# Side-chain changes in a minibinder against an Actinoplanes DUF1877 protein

The target was a DUF1877 domain-containing protein from Actinoplanes.

Target sequence: MPITDYFTAADDRSALAGLAEGPIAAGMPTLESKNLDPVVNLGTLESLLTGMSYDEVIEGPRQGDLISDPEASPESHIVAVTDRLRDALVAADDARLVETAARWSRTEELEGTDPDGLAGFLRDLAALAREGGESHLYCWWAL

Starting binder sequence: GYKIDFKKLYLELKRDYPFFGLADAAFGYLHAQFKNKVFDTEEEAEAKYQELYNFLAEVVKALQ

Here is the predicted structure of the unmutated complex.
Amino acid sequence: MPITDYFTAADDRSALAGLAEGPIAAGMPTLESKNLDPVVNLGTLESLLTGMSYDEVIEGPRQGDLISDPEASPESHIVAVTDRLRDALVAADDARLVETAARWSRTEELEGTDPDGLAGFLRDLAALAREGGESHLYCWWAL
Amino acid sequence: GYKIDFKKLYLELKRDYPFFGLADAAFGYLHAQFKNKVFDTEEEAEAKYQELYNFLAEVVKALQ
């Protein structure tokens, strides 16, 4: 299963310090996860949490943006997570996160995924986002 | 204009190839490259969609 580790960094340049060996090895605040991709899965999450349509979400700034050069690093990538999603996670209370996780678990792309596991992930991602303050969220996406 | 439906592409590949997760990096690359491309006709967008599907399918097969 692919590694999808979420982490905070002040900017894209700082985030790239985690490219070669991952954000944990680079000493960045990190939430480990697998198979929760930063493009489709997080696009759907942003839609559910903000109430925006999926189409509006994916046209937003930074959504799914690859900040690493895939030709220079074919085995691992760093993808930006939108600030809109970061802010929505920070603003959500626990009941909102649990409700969102349940709905997220019922999407076609996550069918069969445990909603309690997704709720735990959302709580941890929200905590990561809060601890980062105004830092951006990123995903280290590796084989 | 017409755009590539990357959610549809992702779902079809995940359904058709149980190990599609092995090609997630390639999907991310193609998404970044084409997410903002607007095609003049539906036929052009559908042709590119099929090209991306075939490429990602070959990546999955090569990595299995």
């Amino acid at each position: 299963m692919p590694i999808t580790d979420y982490f905070t960094a002040a900017d894209d340049r700082s985030a790239l310090a985690g490219l070669a060996e991952g954000p944990i090895a680079a000493g960045m605040p990190t939430l480990e996860s697998k198979n929760l991709d930063p493009v489709v899965n997080l696009g759907t999450l942003e839609s559910l949490l903000t109430g925006m349509s999926y189409d509006e979400v994916i046209e937003g700034p930074r959504q799914g943006d690859l900040i690493s050069d895939p030709e220079a690093s074919p085995e691992s990538h760093i993808v930006a997570v939108t600030d809109r999603l970061r802010d929505a996670l920070v603003a959500a209370d626990d009941a909102r996160l649990v409700e969102t996780a349940a709905r997220w678990s019922r999407t076609e792309e996550l069918e069969g995924t445990d909603p309690d596991g997704l709720a735990g992930f959302l709580r941890d991602l929200a905590a990561l986002a809060r601890e980062g303050g105004e830092s951006h969220l990123y995903c280290w996406w590796a084989l | 204009g017409y755009k590539i439906d990357f959610k549809k592409l992702y779902l079809e590949l995940k359904r058709d190839y149980p190990f599609f997760g092995l090609a997630d990096a390639a999907f991310g690359y193609l998404h970044a490259q084409f997410k903002n491309k607007v095609f003049d006709t539906e036929e052009e967008a559908e042709a590119k969609y099929q090209e991306l599907y075939n490429f990602l399918a070959e990546v999955v097969k090569a990595l299995q």

All structures and binding outcomes described here were predicted, and none was checked by experiment.

## Mutant 1: Arg15Lys

With Arg15Lys, the binder was predicted to come out level with the running best, at this point the starting design. Neither arginine nor lysine at this position in helix 1 kept a steady contact with the target. Elsewhere, binder Ala32 came against target Leu66 without evident benefit, and Arg15 was retained.

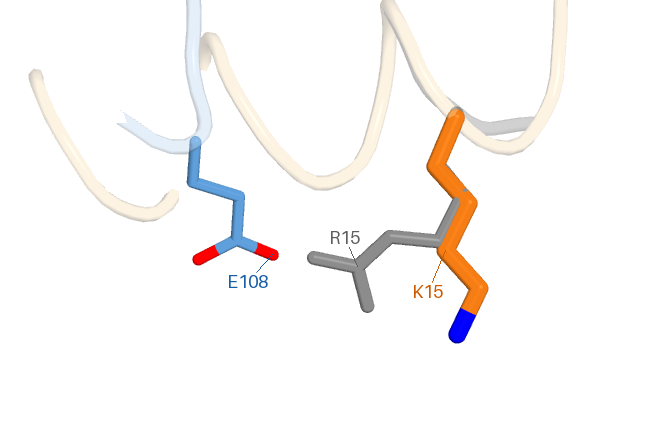
Arg15Lys is shown near target Glu108, with the old side chain in gray, the new one in orange and the target residue in blue. These views use one predicted model apiece and draw its polar contacts as dashes; some don't hold up in repeat predictions, and the text doesn't count them.

## Mutant 2: Lys7Thr

In the Lys7Thr mutant, predicted recognition of the target was poorer than in the running best. Lys7, in helix 1, had rested against target Tyr54 and formed a salt bridge with target Glu109. Threonine is short and uncharged, so it probably could not fill both roles, although the mutant could not be placed reliably on the target.

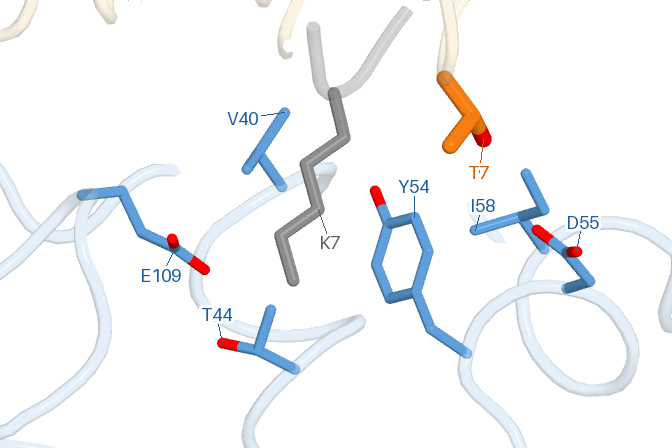
Lys7Thr is shown with target residues including Tyr54 and Glu109.

## Mutant 3: Ala25Glu

When Ala25Glu was introduced into the running best, predicted binding declined. Ala25, in helix 2, had touched target His77 and hydrogen-bonded to it through the binder backbone. No dependable binding arrangement emerged for the mutant, but such a close backbone approach plausibly left little room for a long, charged side chain.

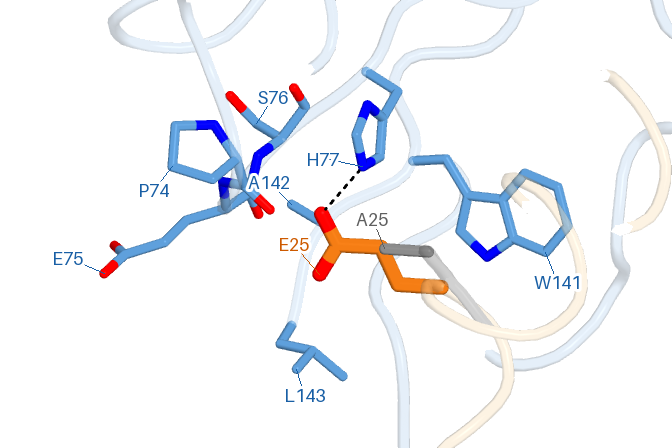
Ala25Glu is shown with target residues including His77, Trp141 and Leu143.

## Mutant 4: Lys7Asn

Lys7Asn was predicted to fall behind the running best. The mutant's position on the target was uncertain. Asparagine can form hydrogen bonds but lacks the reach and charge that lysine brought to target Glu109, which suggested that polarity alone was not enough.

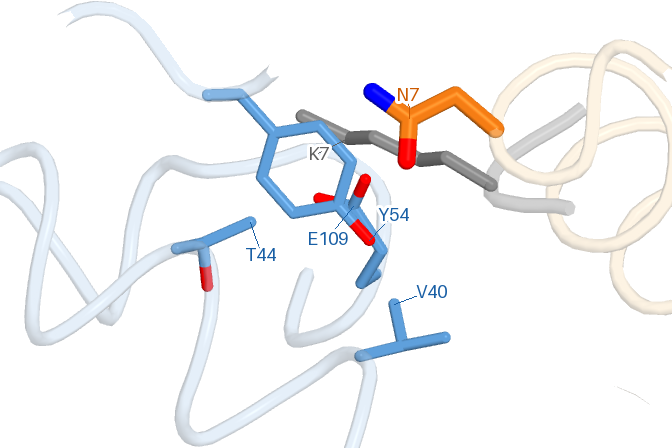
Lys7Asn is shown with target Val40, Thr44, Tyr54 and Glu109.

## Mutant 5: Arg15Tyr

In the Arg15Tyr mutant, modelled recognition was about equal to that of the running best. Tyrosine, like arginine, found no lasting partner on the target. Since lysine and a neutral aromatic ring were both tolerated, position 15 appeared to contribute little to the interface. The change was not kept.

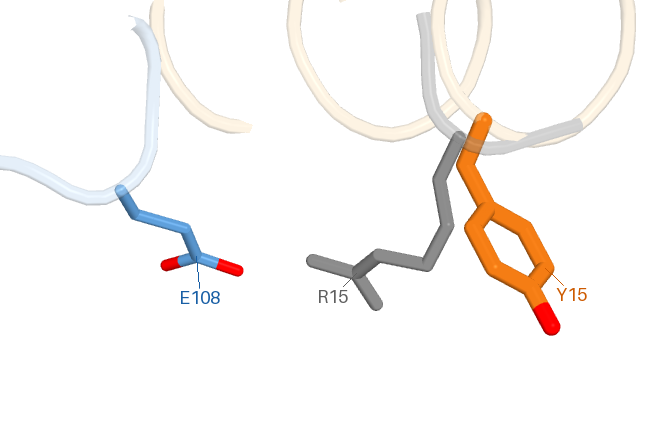
Arg15Tyr is shown near target Glu108.

## Mutant 6: Lys7Leu

When Lys7Leu was introduced, computed binding weakened. Leucine could in principle imitate the hydrocarbon part of lysine beside target Tyr54, but it offers no charge to target Glu109. This explanation remained an inference, because the modelled complex was too uncertain to show new contacts.

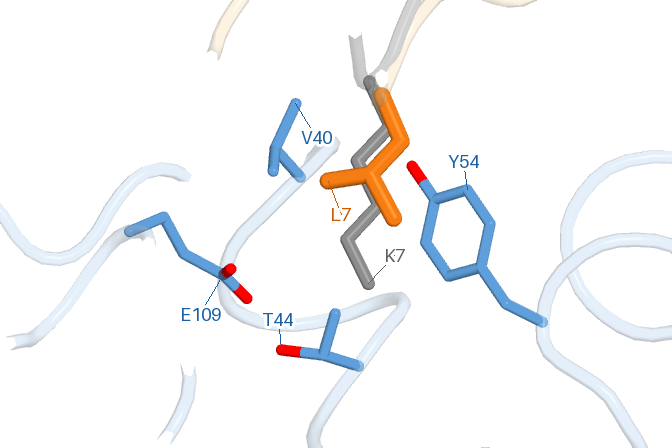
Lys7Leu is shown among target Val40, Thr44, Tyr54 and Glu109.

## Mutant 7: Ala62Lys

A binder carrying Ala62Lys was expected to perform about as well as the running best. Position 62 lay in helix 3, where neither residue engaged the target consistently. Binder Lys35 gained a hydrogen bond to the backbone of target Gly60, but no clear advantage followed, and Ala62 stayed.

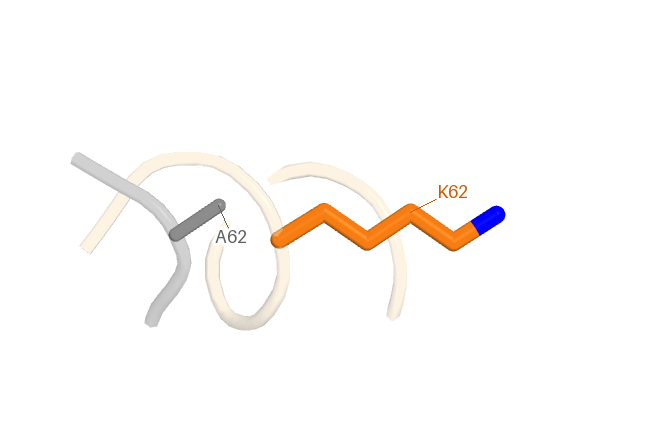
Ala62Lys is shown with no target residue close enough to be drawn.

## Mutant 8: Lys7Val

In the Lys7Val mutant, recognition was predicted to be poorer than in the running best. No trustworthy binding geometry was obtained. Valine is short, nonpolar and branched next to the backbone, and it was presumably unable to span target Tyr54 and Glu109 as lysine had.

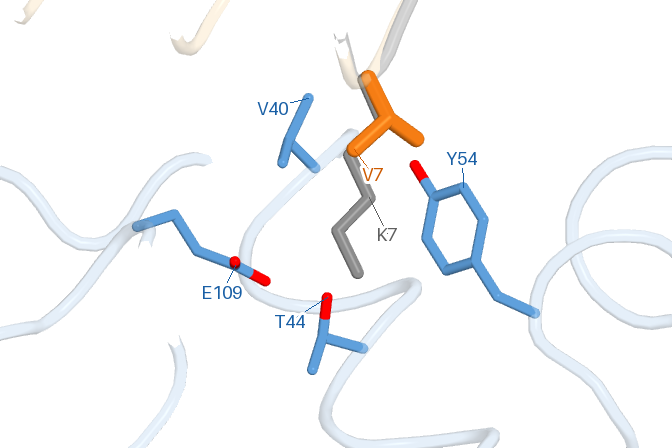
Lys7Val is shown laid onto the earlier design's pose, with target Val40, Thr44, Tyr54 and Glu109.

## Mutant 9: Lys7Ile

When Lys7Ile was made in the running best, predicted binding declined. This mutant also lacked a well-defined position on the target. Isoleucine offers more nonpolar surface than valine, but that apparently did not make up for removing the salt bridge to target Glu109.

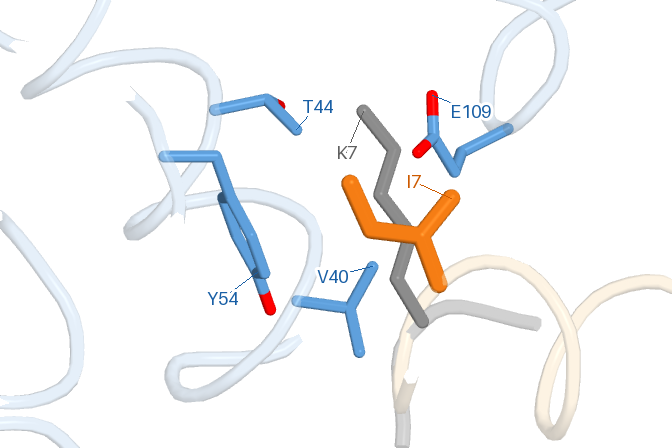
Lys7Ile is shown with target Val40, Thr44, Tyr54 and Glu109.

## Mutant 10: Lys7Trp

Lys7Trp was predicted to come out behind the running best. A large ring might have suited target Tyr54, but the complex was too uncertain to support such a contact. Small, polar, aliphatic and aromatic replacements had now all fared worse, and all lacked lysine's positive charge. The starting design remained the running best.

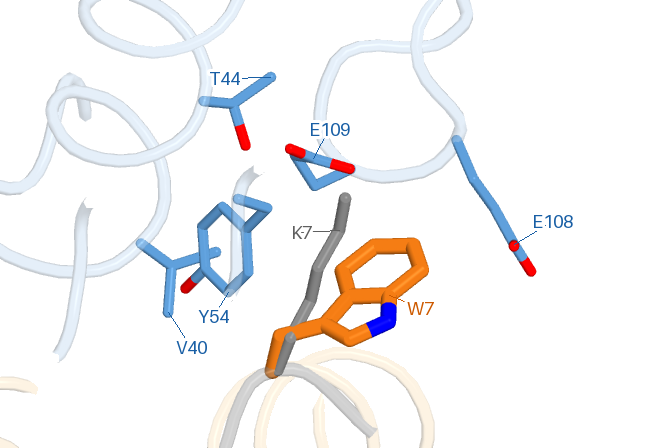
Lys7Trp is shown laid onto the earlier design's pose, with target residues including Tyr54, Glu108 and Glu109.

## Mutant 11: Gly28Ile

In the Gly28Ile mutant, predicted recognition improved over the running best. Gly28, in helix 2, had only grazed target Trp141, whereas isoleucine settled against target Leu66, His77, Val79 and Trp141. The likely explanation was that it covered a largely hydrophobic patch that glycine had left vacant. Replacing a flexible glycine may also have steadied the helix.

The gain came despite the loss of binder Tyr29's contact with target Pro70 and binder Lys35's salt bridge with target Asp65. Ile28 was carried forward.

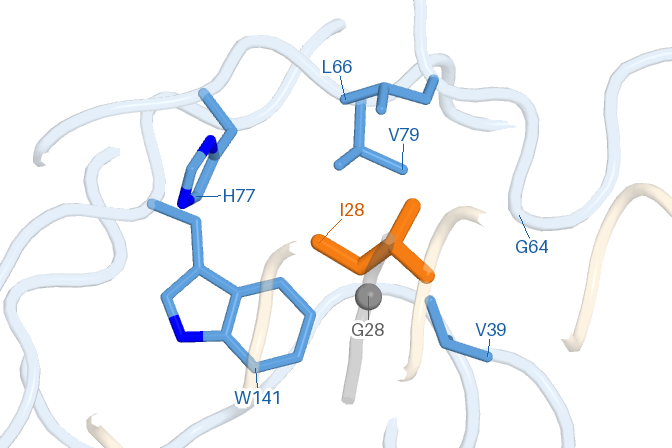
Gly28Ile is shown with target residues including Leu66, His77, Val79 and Trp141.

## Mutant 12: Gly21Tyr

When Gly21Tyr was introduced into the running best, modelled binding improved. Gly21, also in helix 2, had made only marginal contact with target Leu143. Tyrosine lay against both Pro2 and Leu143 of the target, whose nonpolar side chains suit the broad face of an aromatic ring. The added buried surface probably accounted for the gain, and Tyr21 joined Ile28 in the running best.

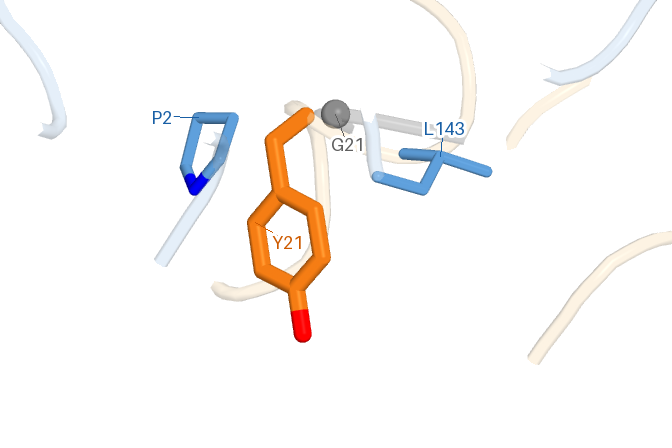
Gly21Tyr is shown with target Pro2 and Leu143.

## Mutant 13: Asp24Glu

With Asp24Glu, the binder was predicted to move ahead of the running best. Asp24, in helix 2, had touched target Trp141 and hydrogen-bonded to it. Glutamate, longer by one methylene group, kept the packing but lost the hydrogen bond, and it brought its negative charge close to that of target Asp37.

Elsewhere, binder Ala25, Ile28 and Tyr29 gained contacts with target Trp141, Val39 and Pro70, respectively, while Ile28 parted from target Leu66. Hydrogen bonds from binder Lys7 to target Thr44 and from binder Tyr10 to target Asp37 also disappeared. Helix 2 may have seated more favorably, but these mixed shifts did not clearly explain the gain. Glu24 was carried forward.

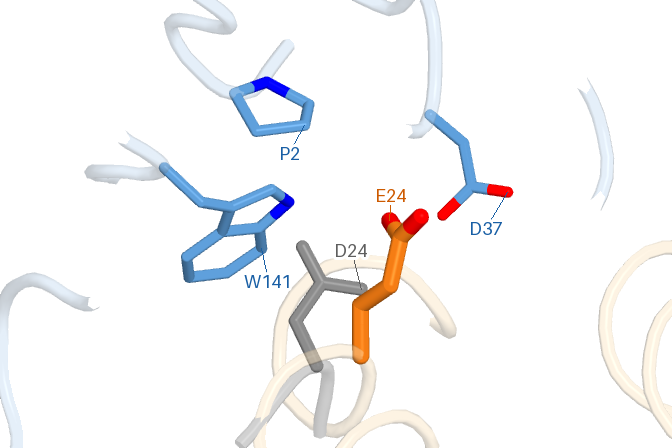
Asp24Glu is shown with target Pro2, Asp37 and Trp141.

## Mutant 14: Lys7Ile with Tyr21, Glu24 and Ile28

In this Lys7Ile mutant, predicted recognition was far poorer than in the running best. This time the new contacts could be examined: isoleucine still met target Tyr54, but the salt bridge to target Glu109 was gone. The result supported the inference that lysine's charged tip mattered, and that neither nonpolar contact at this site nor the changes in helix 2 could replace it. Lys7 was retained.

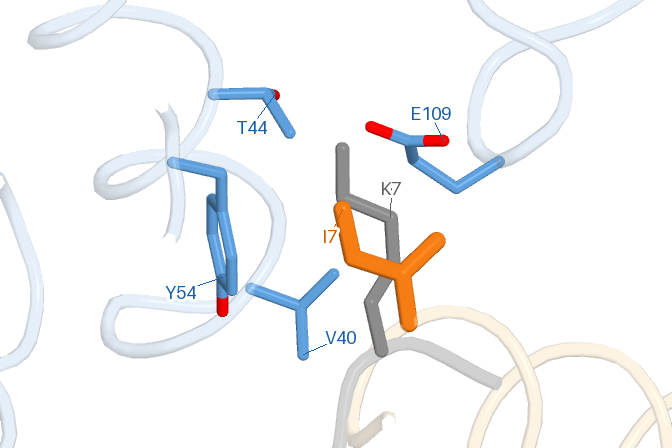
Lys7Ile is shown among target Val40, Thr44, Tyr54 and Glu109.

## Mutant 15: Tyr29Lys

When Tyr29Lys was introduced, computed binding declined. In the running best, this helix 2 tyrosine lay across target Leu66 and Pro70, whereas lysine reached only Pro70. A slender, charged chain probably covered that nonpolar surface less well than a ring, and Tyr29 stayed.

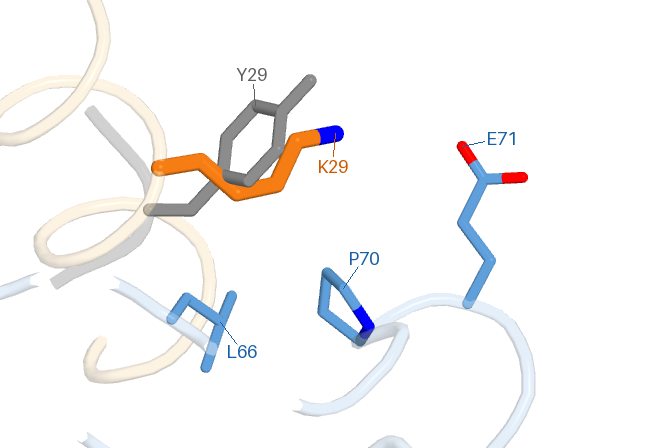
Tyr29Lys is shown with target Leu66, Pro70 and Glu71.

## Mutant 16: Tyr10Met

Tyr10Met was predicted to trail the running best. Methionine preserved the contacts that this helix 1 tyrosine had made with target Asp37 and Val40. Binder Lys7 even gained packing against target Val40 and Glu109, and binder Glu24 no longer sat close to target Asp37. The contacts therefore did not explain the decline, although a rigid ring may have fitted the site better than a flexible chain. Tyr10 was kept.

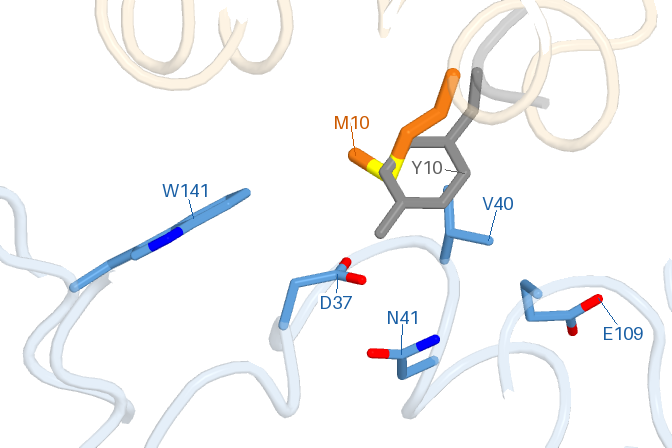
Tyr10Met is shown with target residues including Asp37, Val40 and Glu109.

## Mutant 17: Ala25Gly

In the Ala25Gly mutant, predicted recognition was greatly improved over the running best. Alanine had pressed against target His77 and Trp141. Glycine gave up that packing and restored the backbone hydrogen bond to His77 seen in the starting design. Binder Tyr10 and Glu24 gained hydrogen bonds to target Asp37 and Trp141, respectively, and binder Tyr21 reached target Met1. In exchange, binder Ile28 left target Val39, and binder Lys35 lost a hydrogen bond to the backbone of target Ile58.

Glycine usually costs a helix some stability, but removing the methyl group may have let helix 2 sit more snugly on the target. A shortage of space would also fit the poorer result with glutamate here. Gly25 was carried forward.

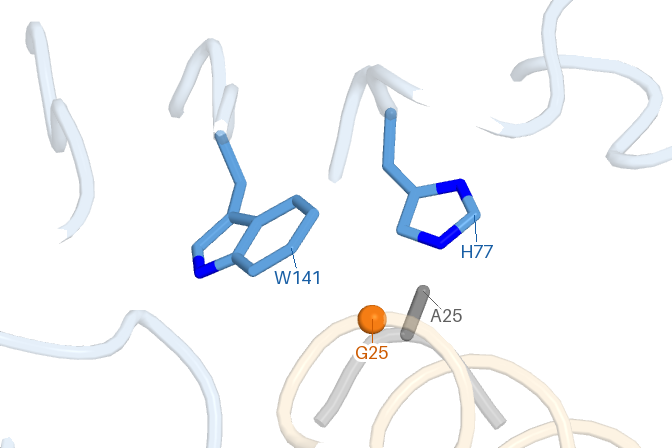
Ala25Gly is shown with target His77 and Trp141.

## Mutant 18: Glu24Met

When Glu24Met was introduced into the running best, predicted binding held about steady. Methionine lay against target Asp37 and Trp141, removing the close approach of like charges but forfeiting the hydrogen bond to Trp141. Binder Lys14 also traded its hydrogen bond to the backbone of target Glu109 for a packing contact. These effects may have roughly cancelled, and Glu24 remained.

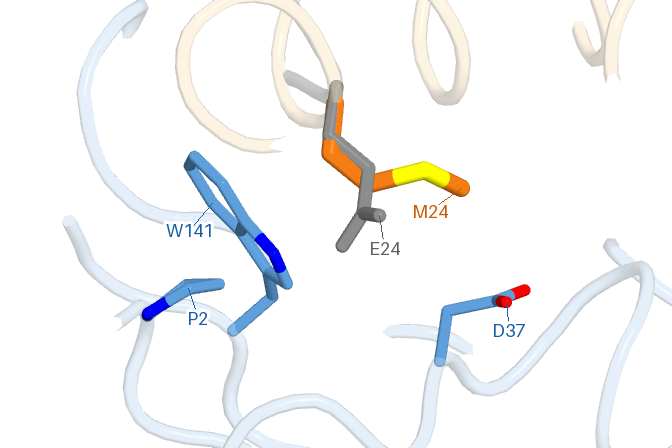
Glu24Met is shown with target Pro2, Asp37 and Trp141.

## Mutant 19: Lys14Arg

Lys14Arg was expected to come out level with the running best. Arginine at this helix 1 position kept the hydrogen bond to the backbone of target Glu109 and added packing against the same residue. Both side chains are long, positively charged hydrogen-bond donors, which probably made them interchangeable here. Lys14 was retained.

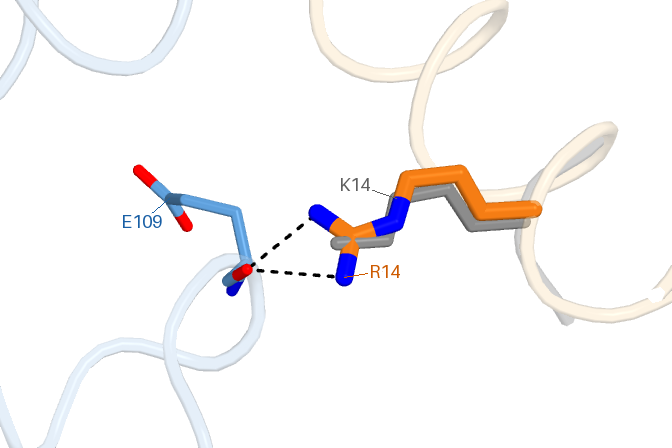
Lys14Arg is shown with target Glu109.

## The design combining Gly21Tyr, Asp24Glu, Ala25Gly and Gly28Ile

The best design of the series carried these four changes. Its predicted binding was far better than that of the start, and its interface was modelled with confidence.

Final binder sequence: GYKIDFKKLYLELKRDYPFFYLAEGAFIYLHAQFKNKVFDTEEEAEAKYQELYNFLAEVVKALQ

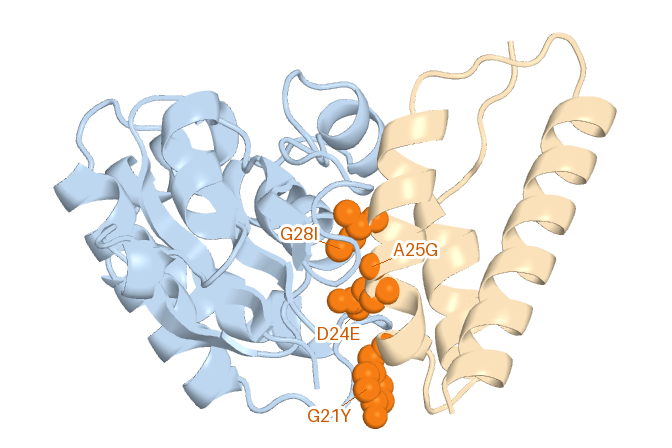
The whole final complex is shown with the target in pale blue, the binder in pale orange and the side chains that differ from the start as orange spheres.

## What the predictions favored for this target

On binder helix 1, the predictions favored lysine at position 7, where it lay against target Tyr54, hydrogen-bonded to Thr44 and paired with Glu109. Tyrosine was preferred to methionine at position 10, beside target Asp37 and Val40, while either lysine or arginine served at position 14.

On helix 2, they favored substantial side chains facing nonpolar surface: tyrosine at 21 for target Met1, Pro2 and Leu143, isoleucine at 28 for target Pro38, His77 and Trp141, and tyrosine at 29 for target Pro70. With those in place, position 25 did best as glycine, its backbone bonded to target His77. At position 24, beside target Trp141, length seemed to matter more than charge, since glutamate outperformed aspartate and methionine later matched glutamate.

Binder Lys3 and Lys35 formed salt bridges with target Glu59 and Asp65, and binder Leu11, Phe27 and His31 added packing, but these positions were never varied. The changes at positions 15 and 62 made little difference. The changes to avoid, according to the predictions, were an uncharged residue at 7, a long acidic side chain at 25, a return to glycine at 21 or 28, and the exchange of the rings at 10 and 29 for the flexible chains tried there.